Biochemist: The target is a C-type lectin domain-containing protein from Muroidea: MSILVIIIHFIVQILERSQQQVSIQKAYAPCPRNWIGVQNKCFYFSEDSSTWTLSQKFCLEQKAQLARFDNMEELNFLKRYKGTSDYWIGLHRESPEHPWRWMDNTEYNSSVPIRGVEDYAYLNSNGISSARIYADRRWICSKPHSYILQCQIPFVSF

The starting design is a 64-residue minibinder: MIEIIRRRRRIAYEIIFDRIKRLARRVEQLPESDETEEILDILEELYKFVSRIERIEFLRELEQ

In silico complex, binder last:
Amino acid sequence: MSILVIIIHFIVQILERSQQQVSIQKAYAPCPRNWIGVQNKCFYFSEDSSTWTLSQKFCLEQKAQLARFDNMEELNFLKRYKGTSDYWIGLHRESPEHPWRWMDNTEYNSSVPIRGVEDYAYLNSNGISSARIYADRRWICSKPHSYILQCQIPFVSF
Amino acid sequence: MIEIIRRRRRIAYEIIFDRIKRLARRVEQLPESDETEEILDILEELYKFVSRIERIEFLRELEQ
Repeated sequence: MSILVIIIHFIVQILERSQQQVSIQKAYAPCPRNWIGVQNKCFYFSEDSSTWTLSQKFCLEQKAQLARFDNMEELNFLKRYKGTSDYWIGLHRESPEHPWRWMDNTEYNSSVPIRGVEDYAYLNSNGISSARIYADRRWICSKPHSYILQCQIPFVSF
Repeated sequence: MIEIIRRRRRIAYEIIFDRIKRLARRVEQLPESDETEEILDILEELYKFVSRIERIEFLRELEQ
């Protein structure tokens, strides 16, 4: 064991002790105006309609993606909040014989079926269905909620 | 100059996408048949093709 490894070990211990002196708490930052927070995500429900492609472009311009849900609570919120309109979401496939994928190309792996024979997913009153890329629908964007790491450092009053 | 060319190109893509959508709507108003379904498939493939070209050009602009 070299002297360098010993020095690195002490540096790591000092850094760990410094982090132990700072209490860090997680808090949710508020979502942007006109976005709705659910758990650790912000959602945007459009009032306009557009194609799947242009809807995704809008979401990207807002530093978001077409909507993703990670659990049934998020999906149930989206179904309830959407009302009677249909909304594009961030699921697509190359053809009916290919798996559905999210916008980051991770595979859709859920027990909730995507109905229909087309390759672009949307949310309706009954669940998730599919349509052609150029169909006009409202859309939902999602992006992660920003955590505010609150450092609780004791203040010295002046 | 370069910015004017890029802006005109973006407008051209918007026009093409609008025309494809308008054609698809007109075909959907016709009675459903094997022919109308084939035309809708072609229009969808055309939309995807143009969208892919636009994305490639957008990414090239970011590299400059």

Where do they meet?

Structural biologist: Two binder helices face a target surface that includes loop residues T51, R132, I133, Y134 and D136, strand residues D119 and Y120, and a helix bearing T53, K57 and L60. Every structure and outcome here is a model's prediction, plausible but untested.

Biochemist: Take binder substitutions A to Y at position 24, in helix 1, and D to E at 41, in helix 2.

Structural biologist: A large predicted loss, so the start remains the parent sequence, our running best. A24 rests against target Y134, and D41 forms a salt bridge with target R132. The variant has no reliable pose; either longer side chain might fit poorly.

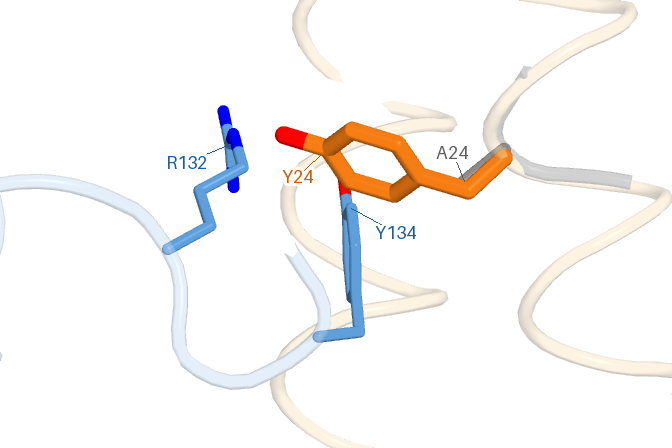
A to Y at 24, overlaid on the parent's pose near target R132 and Y134, with the old side chain gray, the new orange and the target blue. Only one of the repeated predictions is pictured each time, with dashes for its possible hydrogen bonds; the text follows the consensus of the predictions, so the two can differ.

Biochemist: What about D to N at 41 with K to T at 48, also in helix 2?

Structural biologist: Inferior by the score, and uncertainly placed. The parent's K48 pairs with target D119 and lies against Y120 and I133. Both substitutions remove a charge that complements the target.

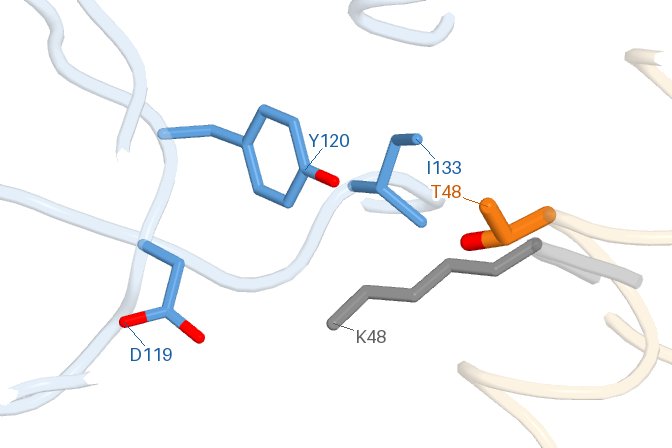
K to T at 48, with target D119, Y120 and I133.

Biochemist: I to E at 2 and D to P at 34, one in each helix?

Structural biologist: Essentially level, so the parent sequence stays. Neither position steadily touches the target, before or after.

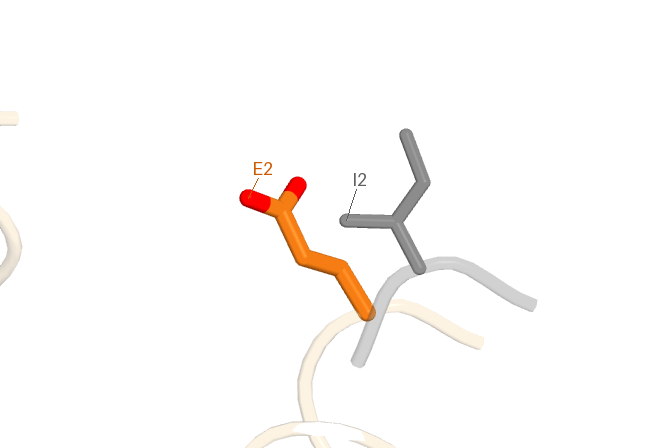
I to E at 2, with no target residue close enough to show.

Biochemist: K to G at 21, in helix 1, and E to D at 44, in helix 2?

Structural biologist: The predicted loss is large, with no dependable pose. Binder K21 touches target T51 and pairs with D136, while binder E44 pairs with R132 and hydrogen-bonds to I133's backbone. Glycine removes a side chain and can destabilize a helix; aspartate shortens the acid's reach.

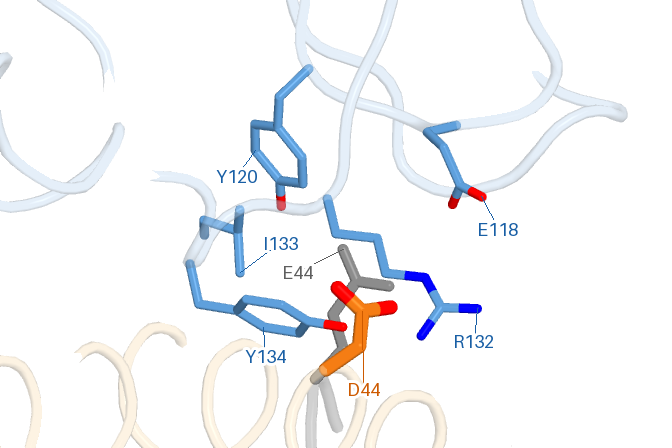
E to D at 44, with target E118, Y120, R132, I133 and Y134.

Biochemist: In helix 2, Y to N at 47 and K to S at 48?

Structural biologist: Far inferior by the score. Binder Y47 hydrogen-bonds to target T51 and nestles against T53, I133 and Y134. Small polar replacements probably leave this patch uncovered, though the variant's placement is uncertain.

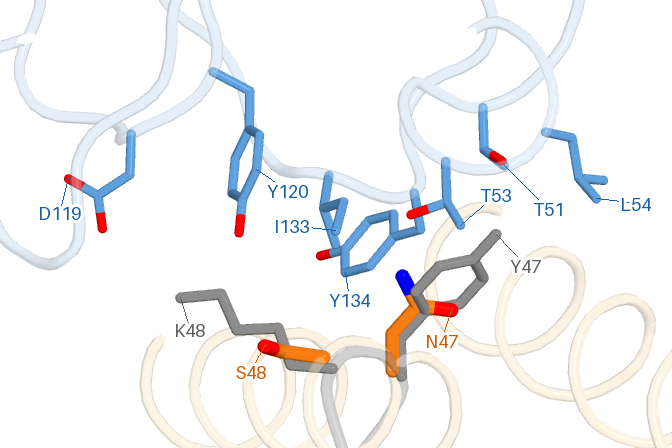
Y to N at 47 and K to S at 48, overlaid on the parent's pose near target T51, D119, I133 and Y134.

Biochemist: D to E at 41, Y to T at 47 and K to L at 48?

Structural biologist: Another large predicted loss, without a convincing pose. Leucine cannot pair with target D119, and threonine offers I133 and Y134 less surface, but the substitutions can't be judged separately.

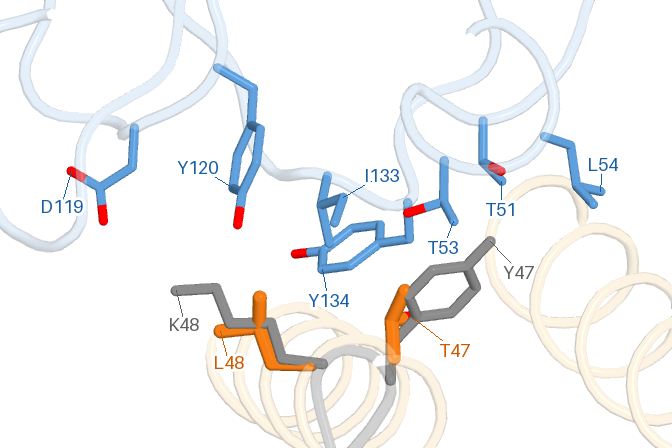
Y to T at 47 and K to L at 48, with target T51, D119, I133 and Y134.

Biochemist: E to W at 28, in helix 1, with L to Q at 40 and Y to H at 47, in helix 2?

Structural biologist: By the score, it is much inferior. The parent's E28 grazes target Y134, and its L40 leans on R132. Added bulk at 28 or polarity at 40 and 47 could be responsible; no trustworthy pose emerges to tell us.

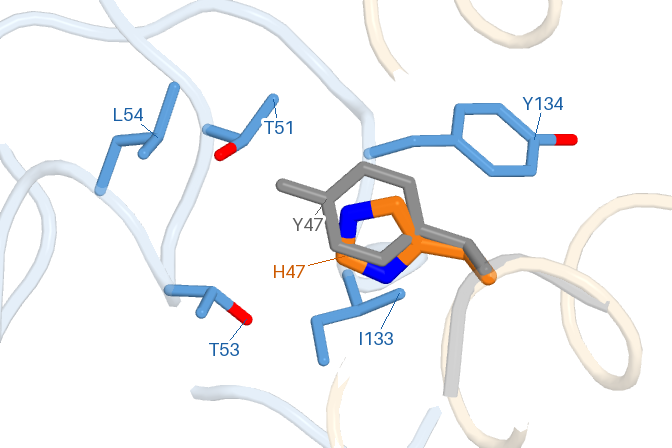
Y to H at 47, overlaid on the parent's pose near target T51, T53, I133 and Y134.

Biochemist: D to N at 41 with S to D at 51, further along helix 2?

Structural biologist: A predicted loss, with uncertain placement. Binder S51 just brushes target T53, where a charge may be unwelcome, and asparagine cannot keep the salt bridge to target R132.

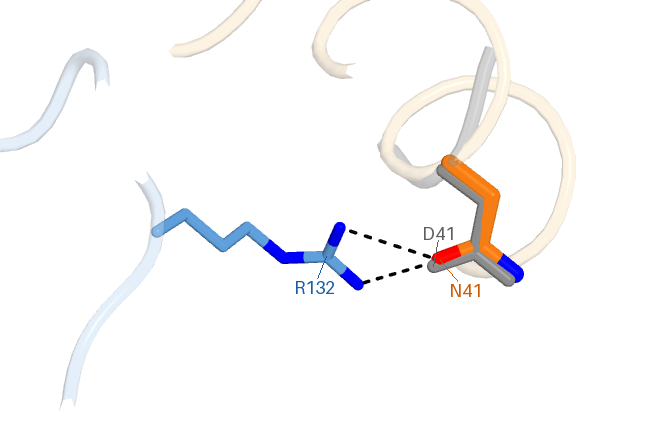
D to N at 41, with target R132.

Biochemist: L to M at 43 and E to S at 44, neighbors in helix 2?

Structural biologist: A predicted gain, making this the parent sequence. Either residue at 43 only skims target Y134. Serine at 44 gives up the salt bridge but still touches target R132 and Y134. It also removes an acid near target E118, perhaps relieving repulsion that aspartate would retain. Elsewhere, binder S51 gains a hydrogen bond to target T53, and binder F17 meets target L54.

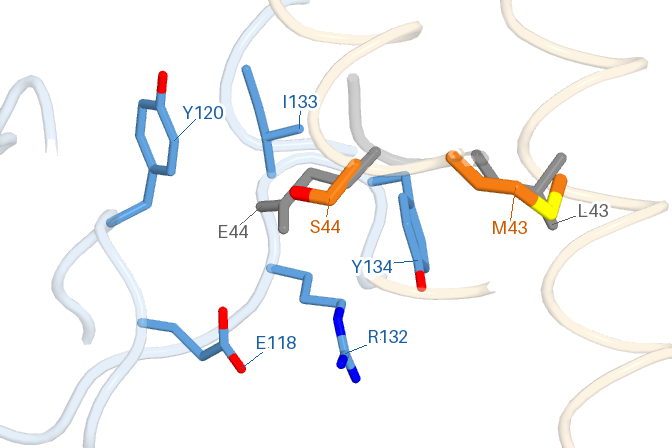
L to M at 43 and E to S at 44, with target E118, R132, I133 and Y134.

Biochemist: K to Y at 21, and E to M at 54 in helix 2?

Structural biologist: This brings a large predicted loss and no settled pose. It removes the salt bridges from binder K21 to target D136 and from binder E54 to target K57, apparently without compensation.

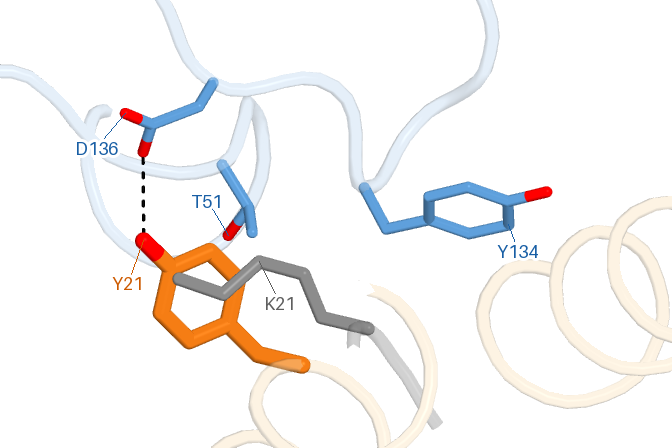
K to Y at 21, with target T51, Y134 and D136.

Biochemist: R to K at 25, in helix 1, and R to I at 55, in helix 2?

Structural biologist: Superior by the score, and both carry forward. Position 25 goes from a salt bridge with target D136 to a glancing touch. Binder R55 has no steady partner, whereas isoleucine settles against target T53 and K57. Trading a positive charge for nonpolar surface beside that lysine plausibly helps.

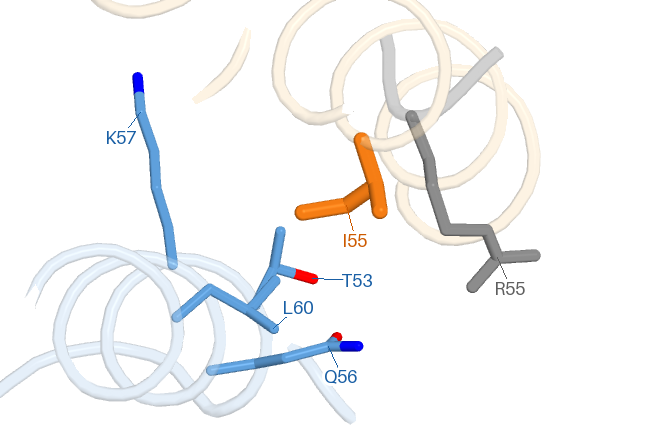
R to I at 55, with target T53, Q56, K57 and L60.

Biochemist: K to Y at 21 with F to V at 58, late in helix 2?

Structural biologist: It is far inferior by the score, and can't be placed reliably. The parent's F58 covers target K57, L60 and E61. That ring goes along with the salt bridge to target D136, so the cause is unresolved.

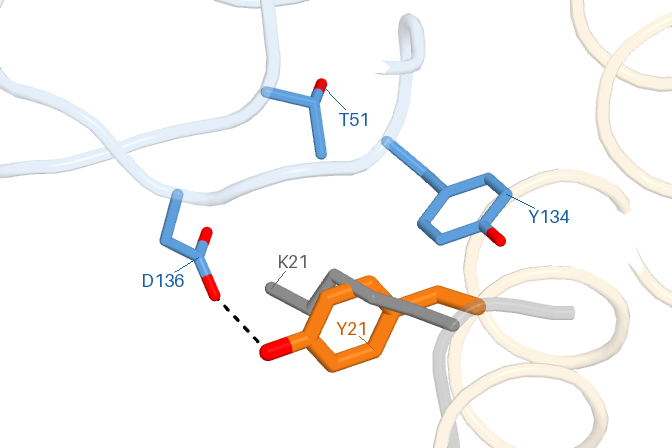
K to Y at 21, with target T51, Y134 and D136.

Biochemist: K to Y at 21, A to I at 24 and E to M at 54?

Structural biologist: A large predicted gain, giving a new parent sequence. Binder Y21 lies against target T51 and hydrogen-bonds to D136, replacing the salt bridge. Binder I24 meets target Y134 with more nonpolar surface than alanine. Binder M54 gives up the ion pair with target K57 and makes only light contact.

Biochemist: Yet the substitutions at 21 and 54 lost together earlier.

Structural biologist: Isoleucine at 24 may anchor helix 1 so that tyrosine fits. But this variant also inherits K25 and I55, so I24 can't take sole credit.

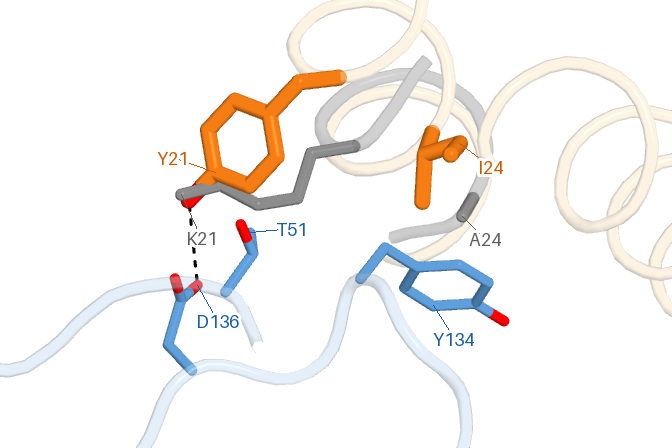
K to Y at 21 and A to I at 24, with target T51, Y134 and D136.

Biochemist: Y to M at 47 and F to A at 58?

Structural biologist: This is superior by the score and becomes the parent sequence. Methionine loses the hydrogen bond to target T51 but stays against I133 and Y134, suggesting that nonpolar reach matters more than the ring. Alanine scarcely reaches target L60, but binder L62 now rests there. Binder I55 shifts to target W52, and binder E14 pairs with target K57. The smaller residue may let the helices reseat.

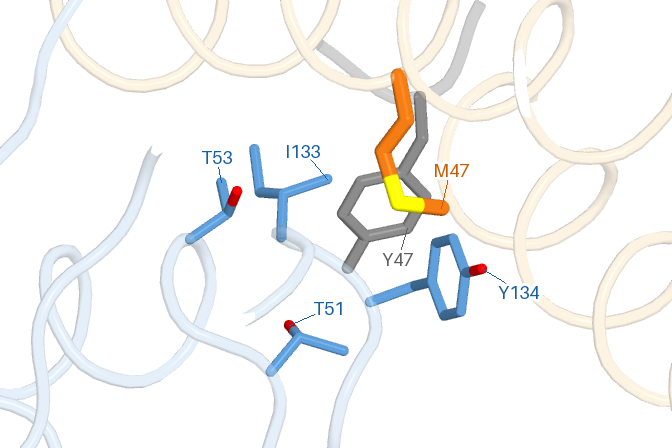
Y to M at 47, with target T51, T53, I133 and Y134.

Biochemist: E to D at 14, in helix 1, and A to R at 58?

Structural biologist: No appreciable predicted change, so neither is kept. Either acid pairs with target K57. Arginine adds a salt bridge to target E61, but the contacts don't explain why no gain follows.

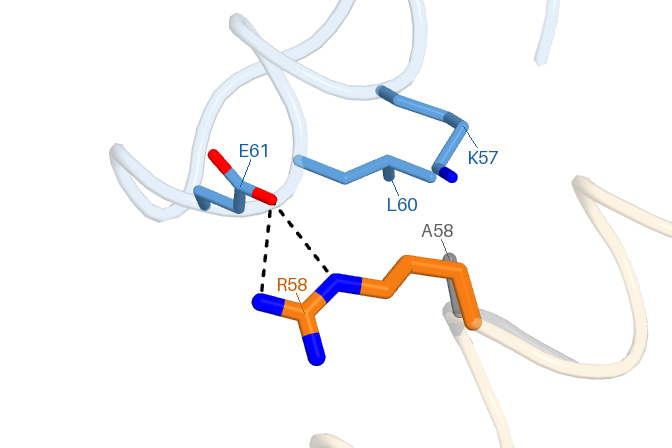
A to R at 58, with target K57, L60 and E61.

Biochemist: I to N at 24 and S to E at 51?

Structural biologist: A large predicted loss, with no credible pose. Asparagine puts a polar group where isoleucine meets target Y134, and glutamate may crowd the spot where serine hydrogen-bonds to target T53.

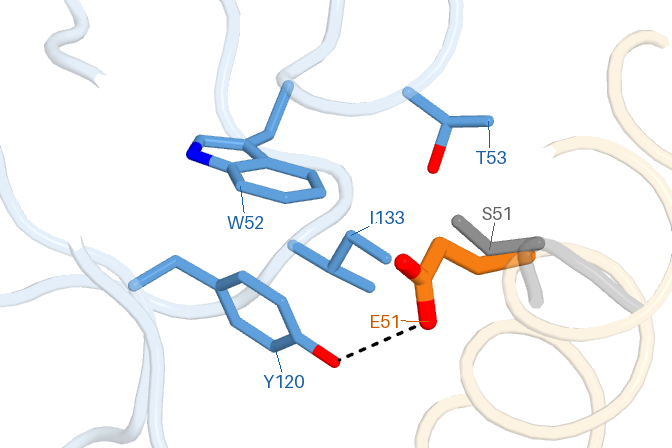
S to E at 51, with target W52, T53, Y120 and I133.

Biochemist: Which design is best overall?

Structural biologist: The variant that introduced M47 and A58. It is far superior to the start by the score, with a confidently predicted interface: MIEIIRRRRRIAYEIIFDRIYRLIKRVEQLPESDETEEILDIMSELMKFVSRIMIIEALRELEQ

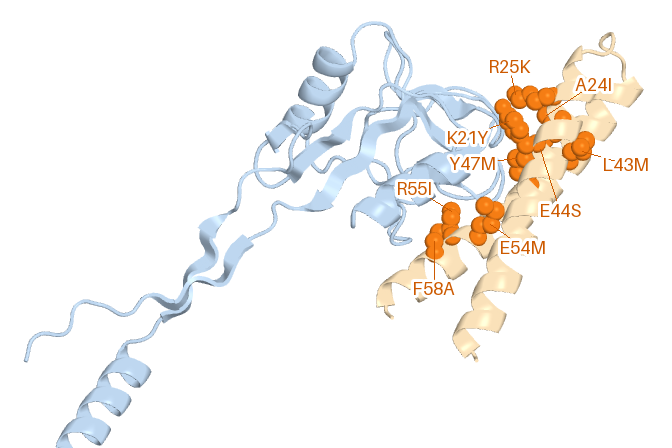
The whole final complex, with the target pale blue, the binder pale orange and side chains that differ from the start as orange spheres.

Biochemist: So what does this target want?

Structural biologist: The predictions favor nonpolar cover for target I133 and Y134 from binder I24 and M47, beside a small, neutral S44. Binder Y21 suits target T51 and D136, though only in the later background. Along the target's helix, they favor a small hydrogen-bonding residue at binder position 51 and hydrophobic side chains at 17, 54, 55, 59 and 62.

Complementary charges complete the interface: binder D41 with target R132, K48 with target D119, E14 with target K57, K25 with target D136 and R52 with target E94. The predictions argue against replacing D41 or K48, polar residues such as asparagine at 24 or 47, and acids at 51, although each was tried only alongside other substitutions.